# Recognition of a VOC domain-containing protein by a nanobody

The target is a VOC domain-containing protein: MRFSHTIVYVERVQDSLAFWQRAFGVRPGFVHESGDYGELDTGTTKLAFASHRLAATLFDGSYRETDAARRPIGFEVSFVVDDVQAAYERAVASGAEAFAAPVEHPWGQTVAYVRDGDGTIVALGSEMEGMP

The starting nanobody, numbered sequentially along its chain, is: QVQLQESGGGLVQAGGSLRLSCAASGSIGRILTMGWYRQAPGKQREFVAISGGVGTDYAGSVKGRFTISRDNAKNTVYLQMNSLEPEDTAVYYCNVLALGGEYWGQGTQVTVSA

Predicted structure:
């Protein structure tokens, strides 16, 4: 078994992809011609977006839609970045919600939290010293 | 390699029916949807119908006349086209959306004469 994708269901896939490129510098990868599905270029494991219309064809159950104006859904996606303060400032300047300002922890890692344009929690963390 | 094999097109008079099929074979990742698009001469390719695991969606122009269905054991999708109109004349393309990729058939011509 391999963890291949995290899919966030959103209203407009292209808006979510554009926000991530602007706010976090992450480029789109594969984007379906329909506009109902698209992936970010995040390496081996993909962060992807799919429309609510697509989701309605995949399963019968409803779900709590992520929404920037409402409480975040209880998960996060976490990224290692070279400069946490700069990445945090870029994201907020690009329209991300400041969720927790950068803090350096006793183990040497700096971590900040924002919410993306869909309200998803995004953690931005430094590489831990001595980590491979 | 992924291959999509479409069949069932042809010439039919208005009011008639056709059934398209598309069989997917090869190493496909997790399939999200199978569906049909069409392209009439001089027009952009347009959505017709999709089937996910449990639900379907249709373009407004075909709703009530076209029915999509799937045989998951055969990785095959069907489009039953009833009450055909000359405006339905187009090349019909099978589409598979899988995680990490999209696949298209070569197309099958449907021609509806008045």
């Amino acid at each position: 078994m391999r963890f291949s994708h995290t899919i966030v269901y959103v209203e407009r896939v292209q808006d979510s992809l554009a926000f991530w490129q602007r706010a976090f510098g992450v480029r789109p990868g594969f984007v379906h011609e329909s506009g109902d599905y698209g992936e970010l270029d995040t390496g081996t494991t993909k962060l992807a977006f799919a429309s609510h219309r697509l989701a309605a064809t995949l399963f019968d159950g409803s779900y709590r839609e992520t929404d920037a104006a409402r409480r975040p859904i209880g998960f996060e996606v976490s990224f290692v970045v070279d400069d946490v303060q700069a990445a945090y400032e870029r994201a907020v300047a690009s329209g991300a919600e400041a969720f927790a300002a950068p803090v350096e922890h006793p183990w040497g890692q700096t971590v900040a939290y924002v919410r993306d344009g869909d309200g998803t929690i995004v953690a931005l963390g430094s590489e831990m010293e001595g980590m491979p | 390699q992924v291959q999509l094999q479409e069949s069932g097109g042809g010439l039919v008079q208005a009011g008639g029916s056709l059934r398209l099929s598309c069989a997917a074979s090869g190493s496909i990742g997790r399939i999200l949807t199978m569906g049909w698009y069409r392209q009439a001469p001089g027009k952009q390719r347009e959505f017709v119908a999709i089937s996910g695991g449990v639900g379907t969606d249709y373009a407004g122009s075909v709703k009530g006349r076209f029915t999509i269905s799937r045989d998951n054991a055969k990785n095959t999708v069907y489009l039953q086209m009833n009450s055909l109109e000359p405006e339905d004349t187009a090349v019909y393309y099978c589409n598979v959306l899988a995680l990490g990729g999209e696949y298209w058939g070569q197309g099958t011509q449907v021609t509806v004469s008045a």

All structures and effects on binding described here come from computation, not experiment.

## CDR2 and CDR3 at the target's helix and loops

The D57N+L97F mutant is predicted to bind far worse than the starting design. Binder Asp57 in CDR2 forms a salt bridge with target Arg53, and Leu97 in CDR3 rests against target Phe30, His32 and Tyr37. Asparagine removes the charge, while phenylalanine may crowd the aromatic patch. The mutant cannot be placed reliably, and either mutation could be responsible.

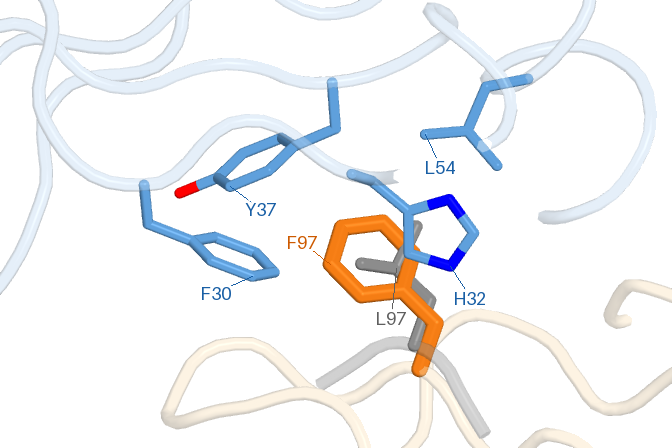
L97F near target Phe30, His32 and Tyr37, with the old side chain gray, the new one orange and target residues blue. The close-ups each come from a single predicted structure, whose polar contacts are dashed; the text counts only contacts that most of the models share.

The predicted affinity of G53D+E102D rises above that of the starting design. In CDR2, Asp53 keeps glycine's backbone hydrogen bond to target Thr57. In CDR3, the shorter Asp102 still touches target Phe30 but gives up its contacts with His32 and no longer approaches the like-charged Glu33. Relief of that repulsion may help, although binder Gly100 also loses its backbone hydrogen bond to target Glu39. This mutant becomes the working design.

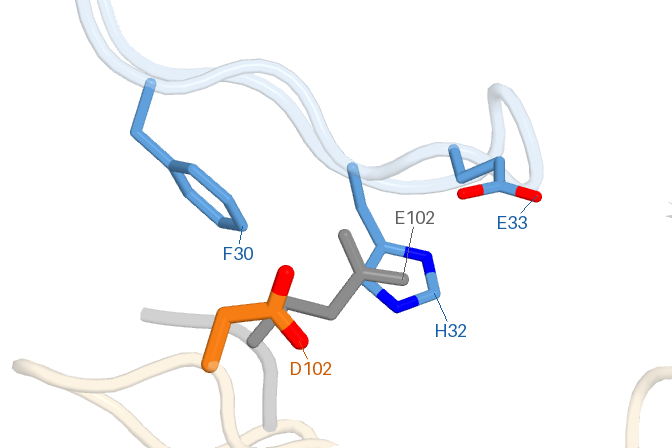
E102D beside target Phe30, His32 and Glu33.

## The CDR2 backbone and the target's strands

Modelled binding after G55R+L99I is much worse than that of the working design. In CDR2, Arg55 keeps the backbone bond to target Thr57, adding a salt bridge to Asp60 and hydrogen bonds to the backbone of Ala56 and Phe59. In CDR3, Ile99 packs like leucine on target His5 and Tyr37. Binder Gly100 regains target Glu39, and binder Asp102 touches target His32. These apparently favorable contacts do not explain the loss.

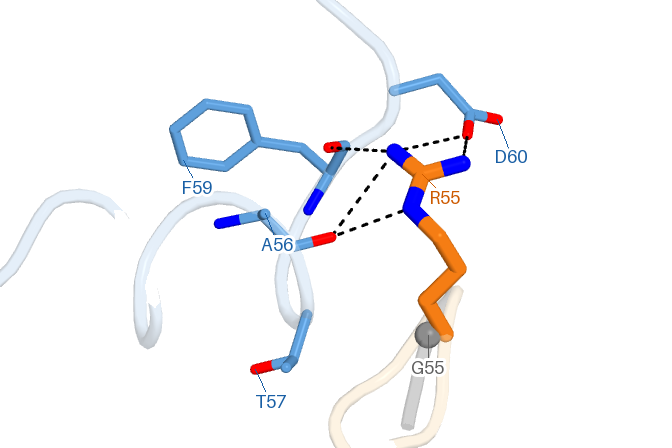
G55R with target Ala56, Thr57, Phe59 and Asp60.

The binder is next changed by G55L+T56N+L99V, and a severe impairment is predicted. No dependable complex emerges. Leucine adds bulk where binder Gly55 bonds to the backbone of target Thr57, while binder Thr56 only grazes that residue. The shorter Val99 may fall short of target His5 and Tyr37, but the effects cannot be separated.

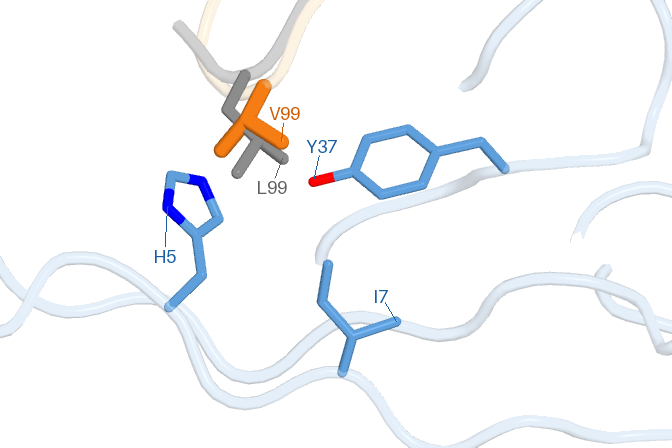
L99V facing target His5, Ile7 and Tyr37.

T33V+V54A+G55R, spanning CDR1 and CDR2, strengthens predicted binding. Binder Val33 replaces threonine's hydroxyl with a methyl group, a plausible match for target Leu54, which both touch. Binder Ala54 keeps the backbone bond to target Thr57 and the packing on Leu58 and Phe59, but gives up valine's packing on Thr57 and Asp60. Binder Arg55 now lies against Thr57, pairs with Asp60 and bonds to the backbone of target Ala56 and Phe59. Although binder Leu32 loses touch with target Leu58, all three mutations enter the working design.

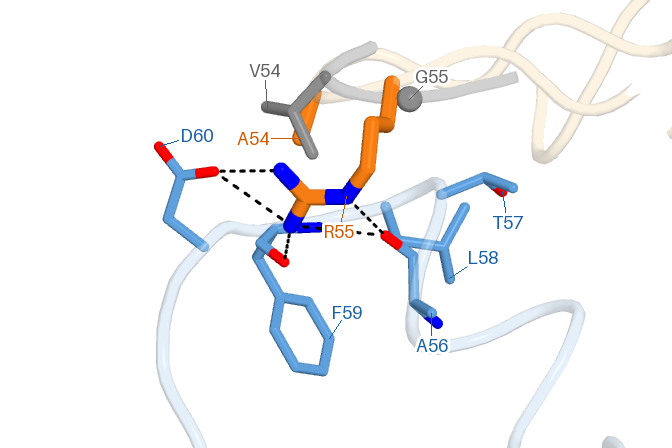
V54A and G55R along target Ala56, Thr57, Leu58, Phe59 and Asp60.

## Target His32 and the CDR2 contact

Here N95Y+D102T sharply lowers predicted binding. In the working design, CDR3 residues Asn95 and Asp102 both hydrogen-bond to target His32, and Asp102 also touches Phe30. Tyrosine is much larger than asparagine, and threonine is branched and uncharged, so either could disturb this polar arrangement. The mutant's position on the target is uncertain.

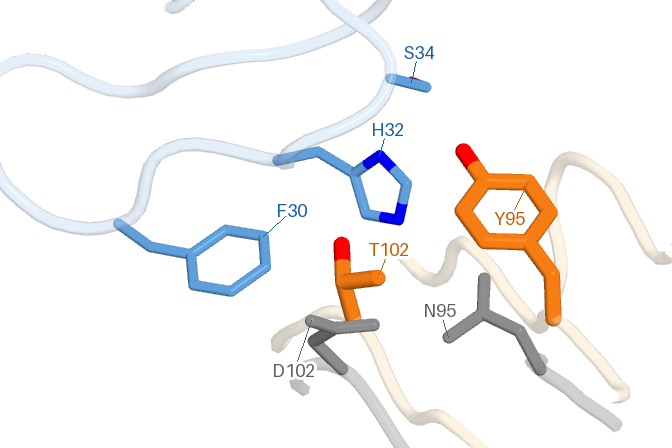
N95Y and D102T near target Phe30, His32 and Ser34.

The R55Y+N95Q mutant is expected to bind far worse, and it has no trustworthy modelled arrangement. Tyrosine cannot reproduce binder Arg55's salt bridge to target Asp60. Glutamine keeps the amide of binder Asn95 but extends it by a methylene, possibly spoiling the hydrogen bond to target His32.

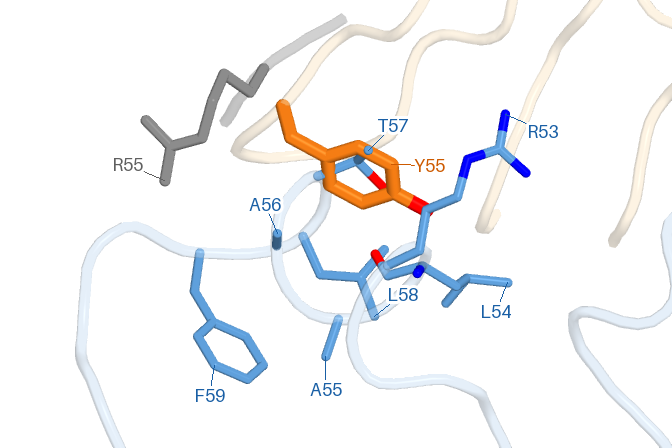
R55Y, laid onto the earlier design's pose, near target Ala56, Thr57, Leu58 and Phe59.

The computed affinity of G52L+L97I sinks far below that of the working design, with no clear binding mode. Binder Gly52 in CDR2 just brushes target Thr57 and Leu58, and leucine may need room or backbone angles that this loop cannot offer. Isoleucine at binder position 97 stays hydrophobic, but branches nearer the backbone and may fit target Phe30, His32 and Tyr37 less well.

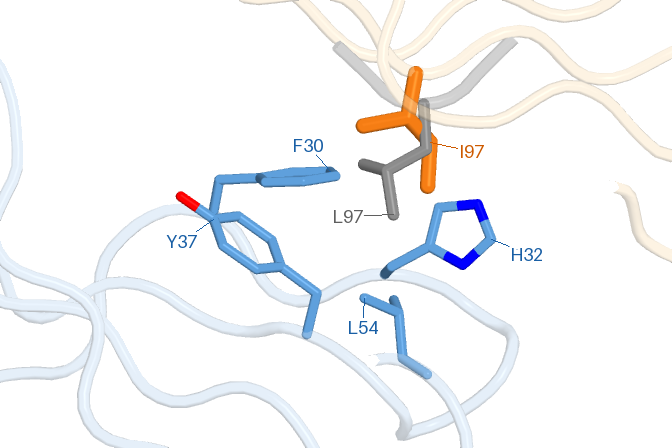
L97I, superimposed on the earlier design's pose, near target Phe30, His32 and Tyr37.

## Along the helix around target Thr57

Predicted binding after V33L+A54V is much weaker than that of the working design. Binder Leu33 reaches target Thr57 as well as Leu54. Binder Val54 keeps its backbone bond and its contact with target Phe59, gains packing on Thr57 and Asp60, and loses Leu58. Binder Arg55 loses its backbone bond to Thr57, suggesting that the added bulk shifts CDR2 against the helix.

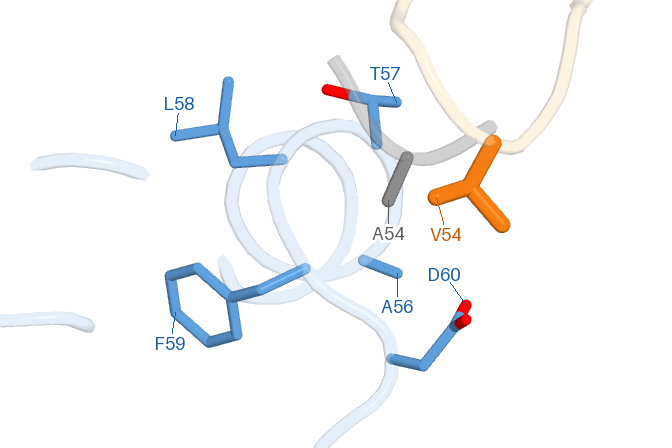
A54V against target Thr57, Leu58, Phe59 and Asp60.

The binder is changed by G52A+A54V+R55G, and a large impairment is computed. The complex cannot be modelled with confidence. The mutations restore the starting pair at binder positions 54 and 55, giving up the salt bridge to target Asp60, and add a methyl group at position 52, close to target Thr57 and Leu58.

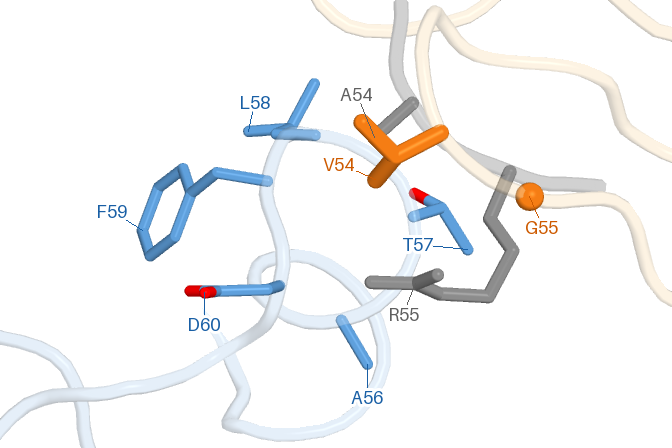
A54V and R55G beside the target stretch from Ala56 to Asp60.

A54V+D102E, spanning CDR2 and CDR3, greatly weakens predicted binding. Binder Val54 makes the same contacts as alanine. Binder Glu102 still touches target Phe30, trades its hydrogen bond to His32 for packing, and bonds to the backbone of Glu33, bringing like charges together again. Binder Gly100 recovers its bond to target Glu39. Repulsion is a plausible cost, though the valine may contribute too.

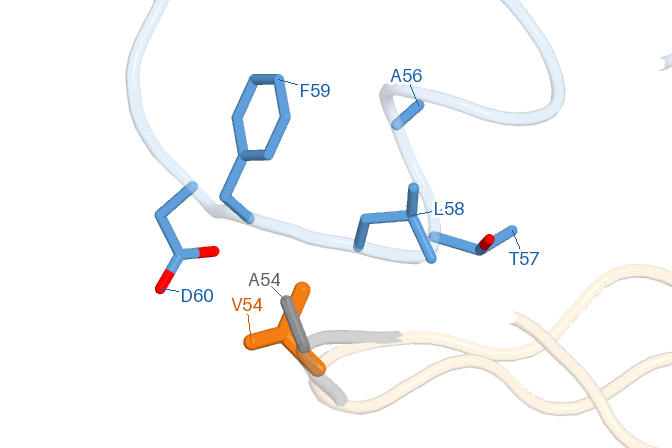
A54V near target Thr57, Leu58 and Phe59.

Here A54V+R55G keeps predicted binding about steady, and the working design is retained. Binder Gly55 keeps only the backbone bond to target Thr57, while binder Val54 spreads across Thr57, Leu58, Phe59 and Asp60. That packing may offset the loss of arginine's polar contacts.

This mutant also clarifies earlier ones. It differs from G52A+A54V+R55G only at position 52, so alanine there accounts for that large predicted loss. It differs from the G53D+E102D design only by T33V, which points to Val33 as the main source of the subsequent gain. Finally, every mutant combining binder Val54 with Arg55 fares badly, including G55R+L99I. The pair may compete for space, although other mutations always accompany it.

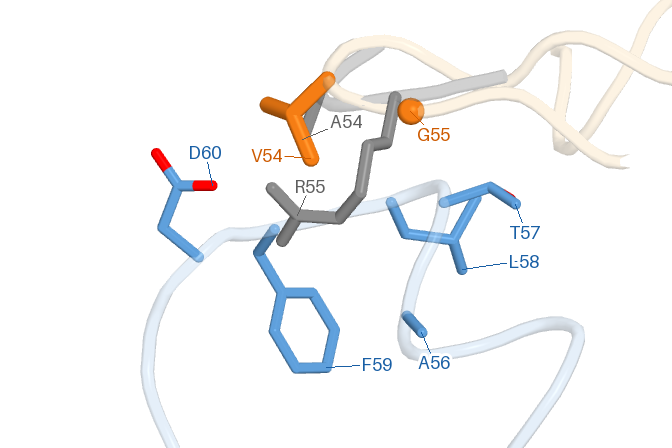
A54V and R55G with target Ala56, Thr57, Leu58, Phe59 and Asp60.

## The CDR3 tip and target Asp60

The R55K+L99E mutant is predicted to bind far worse, and its placement is unresolved. Lysine keeps binder Arg55's charge but lacks the guanidinium group suited to bonding with both target Asp60 and the nearby backbone. Glutamate at binder position 99 puts a charge where leucine packs on target His5 and Tyr37, probably an unfavorable exchange.

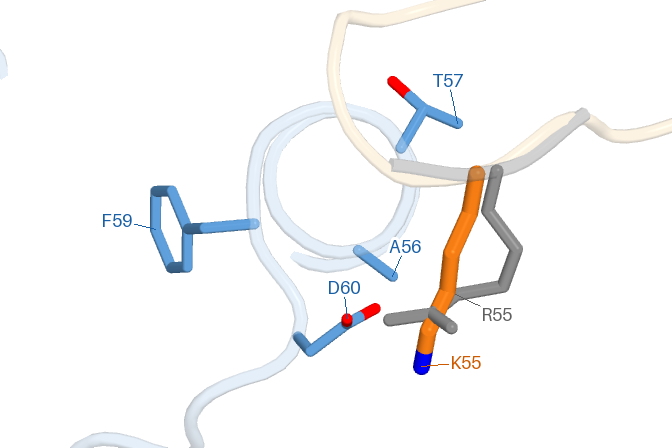
R55K near target Ala56, Thr57, Phe59 and Asp60.

The expected affinity of G52R+R55T+L99Y drops well below that of the working design, without a convincing model of the complex. Arginine fills the apparently restrictive binder position 52, and threonine at 55 cannot form the salt bridge to target Asp60. Tyrosine at 99 may be too large beside target His5 and Tyr37. Any of these could contribute.

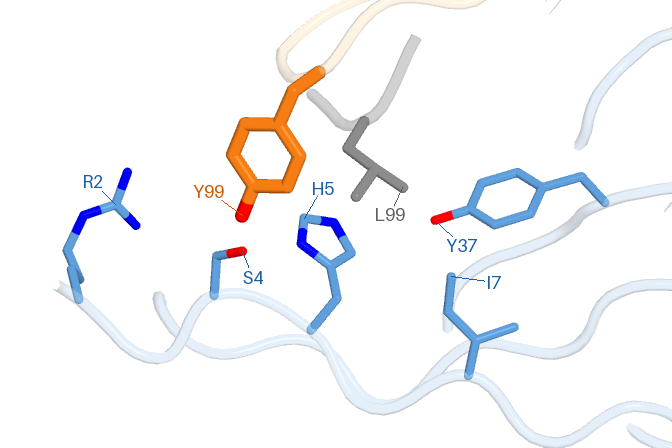
L99Y, overlaid on the earlier design's pose, near target His5, Ile7 and Tyr37.

Computed binding after G100L+D102V is far poorer than that of the working design, and no reliable orientation is found. Binder Gly100 makes only glancing contact with target His5 and Glu39, but its flexibility may help CDR3 turn. Valine at binder position 102 cannot make aspartate's side-chain hydrogen bond to target His32.

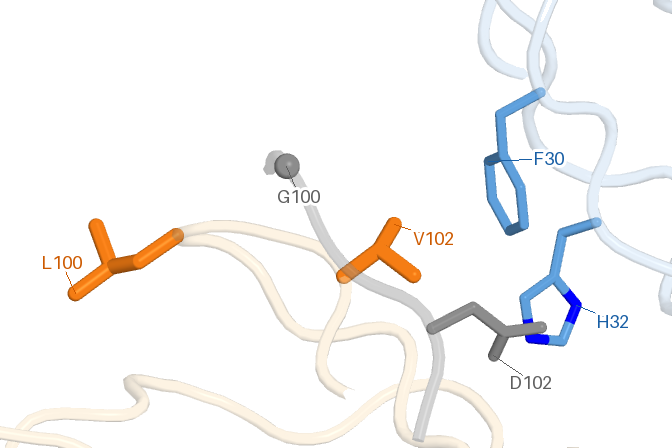
G100L and D102V near target Phe30 and His32.

## The whole interface

The best design carries T33V+G53D+V54A+G55R+E102D. It is predicted to bind far better than the starting nanobody, with a confidently modelled interface.

Its sequence is: QVQLQESGGGLVQAGGSLRLSCAASGSIGRILVMGWYRQAPGKQREFVAISGDARTDYAGSVKGRFTISRDNAKNTVYLQMNSLEPEDTAVYYCNVLALGGDYWGQGTQVTVSA

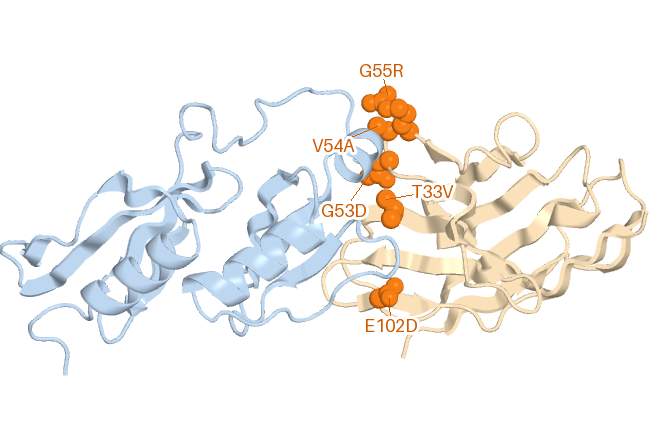
The final complex, with the target pale blue, the binder pale orange and side chains that differ from the start as orange spheres.

Along the target's helix, the predictions favor a close fit, with the backbone of binder residues 53 to 55 bonding to target Thr57 and binder Ile50 packing on it. They favor a compact hydrophobic valine at binder position 33 against target Leu54, and glycine at 52. Binder positions 54 and 55 work about equally well as alanine with arginine or valine with glycine. Binder Asp57 and Phe47 meet target Arg53.

At the aromatic patch, the favored designs keep binder Leu97 on target Phe30, His32 and Tyr37, with Leu99 on His5 and Tyr37 and Leu32 on Tyr37. Short polar side chains, binder Asn95 and Asp102, bond to target His32, while framework Arg45 and Trp104 engage target Glu33. Most of these preferences are inferred from retained contacts and combined mutations.

The predictions argue against a side chain at binder position 52, valine at 54 beside arginine at 55, and a long acidic side chain near target Glu33. They also give no support for replacing the CDR3 leucines or for pursuing the hydrogen bond to target Glu39, which the best design does without.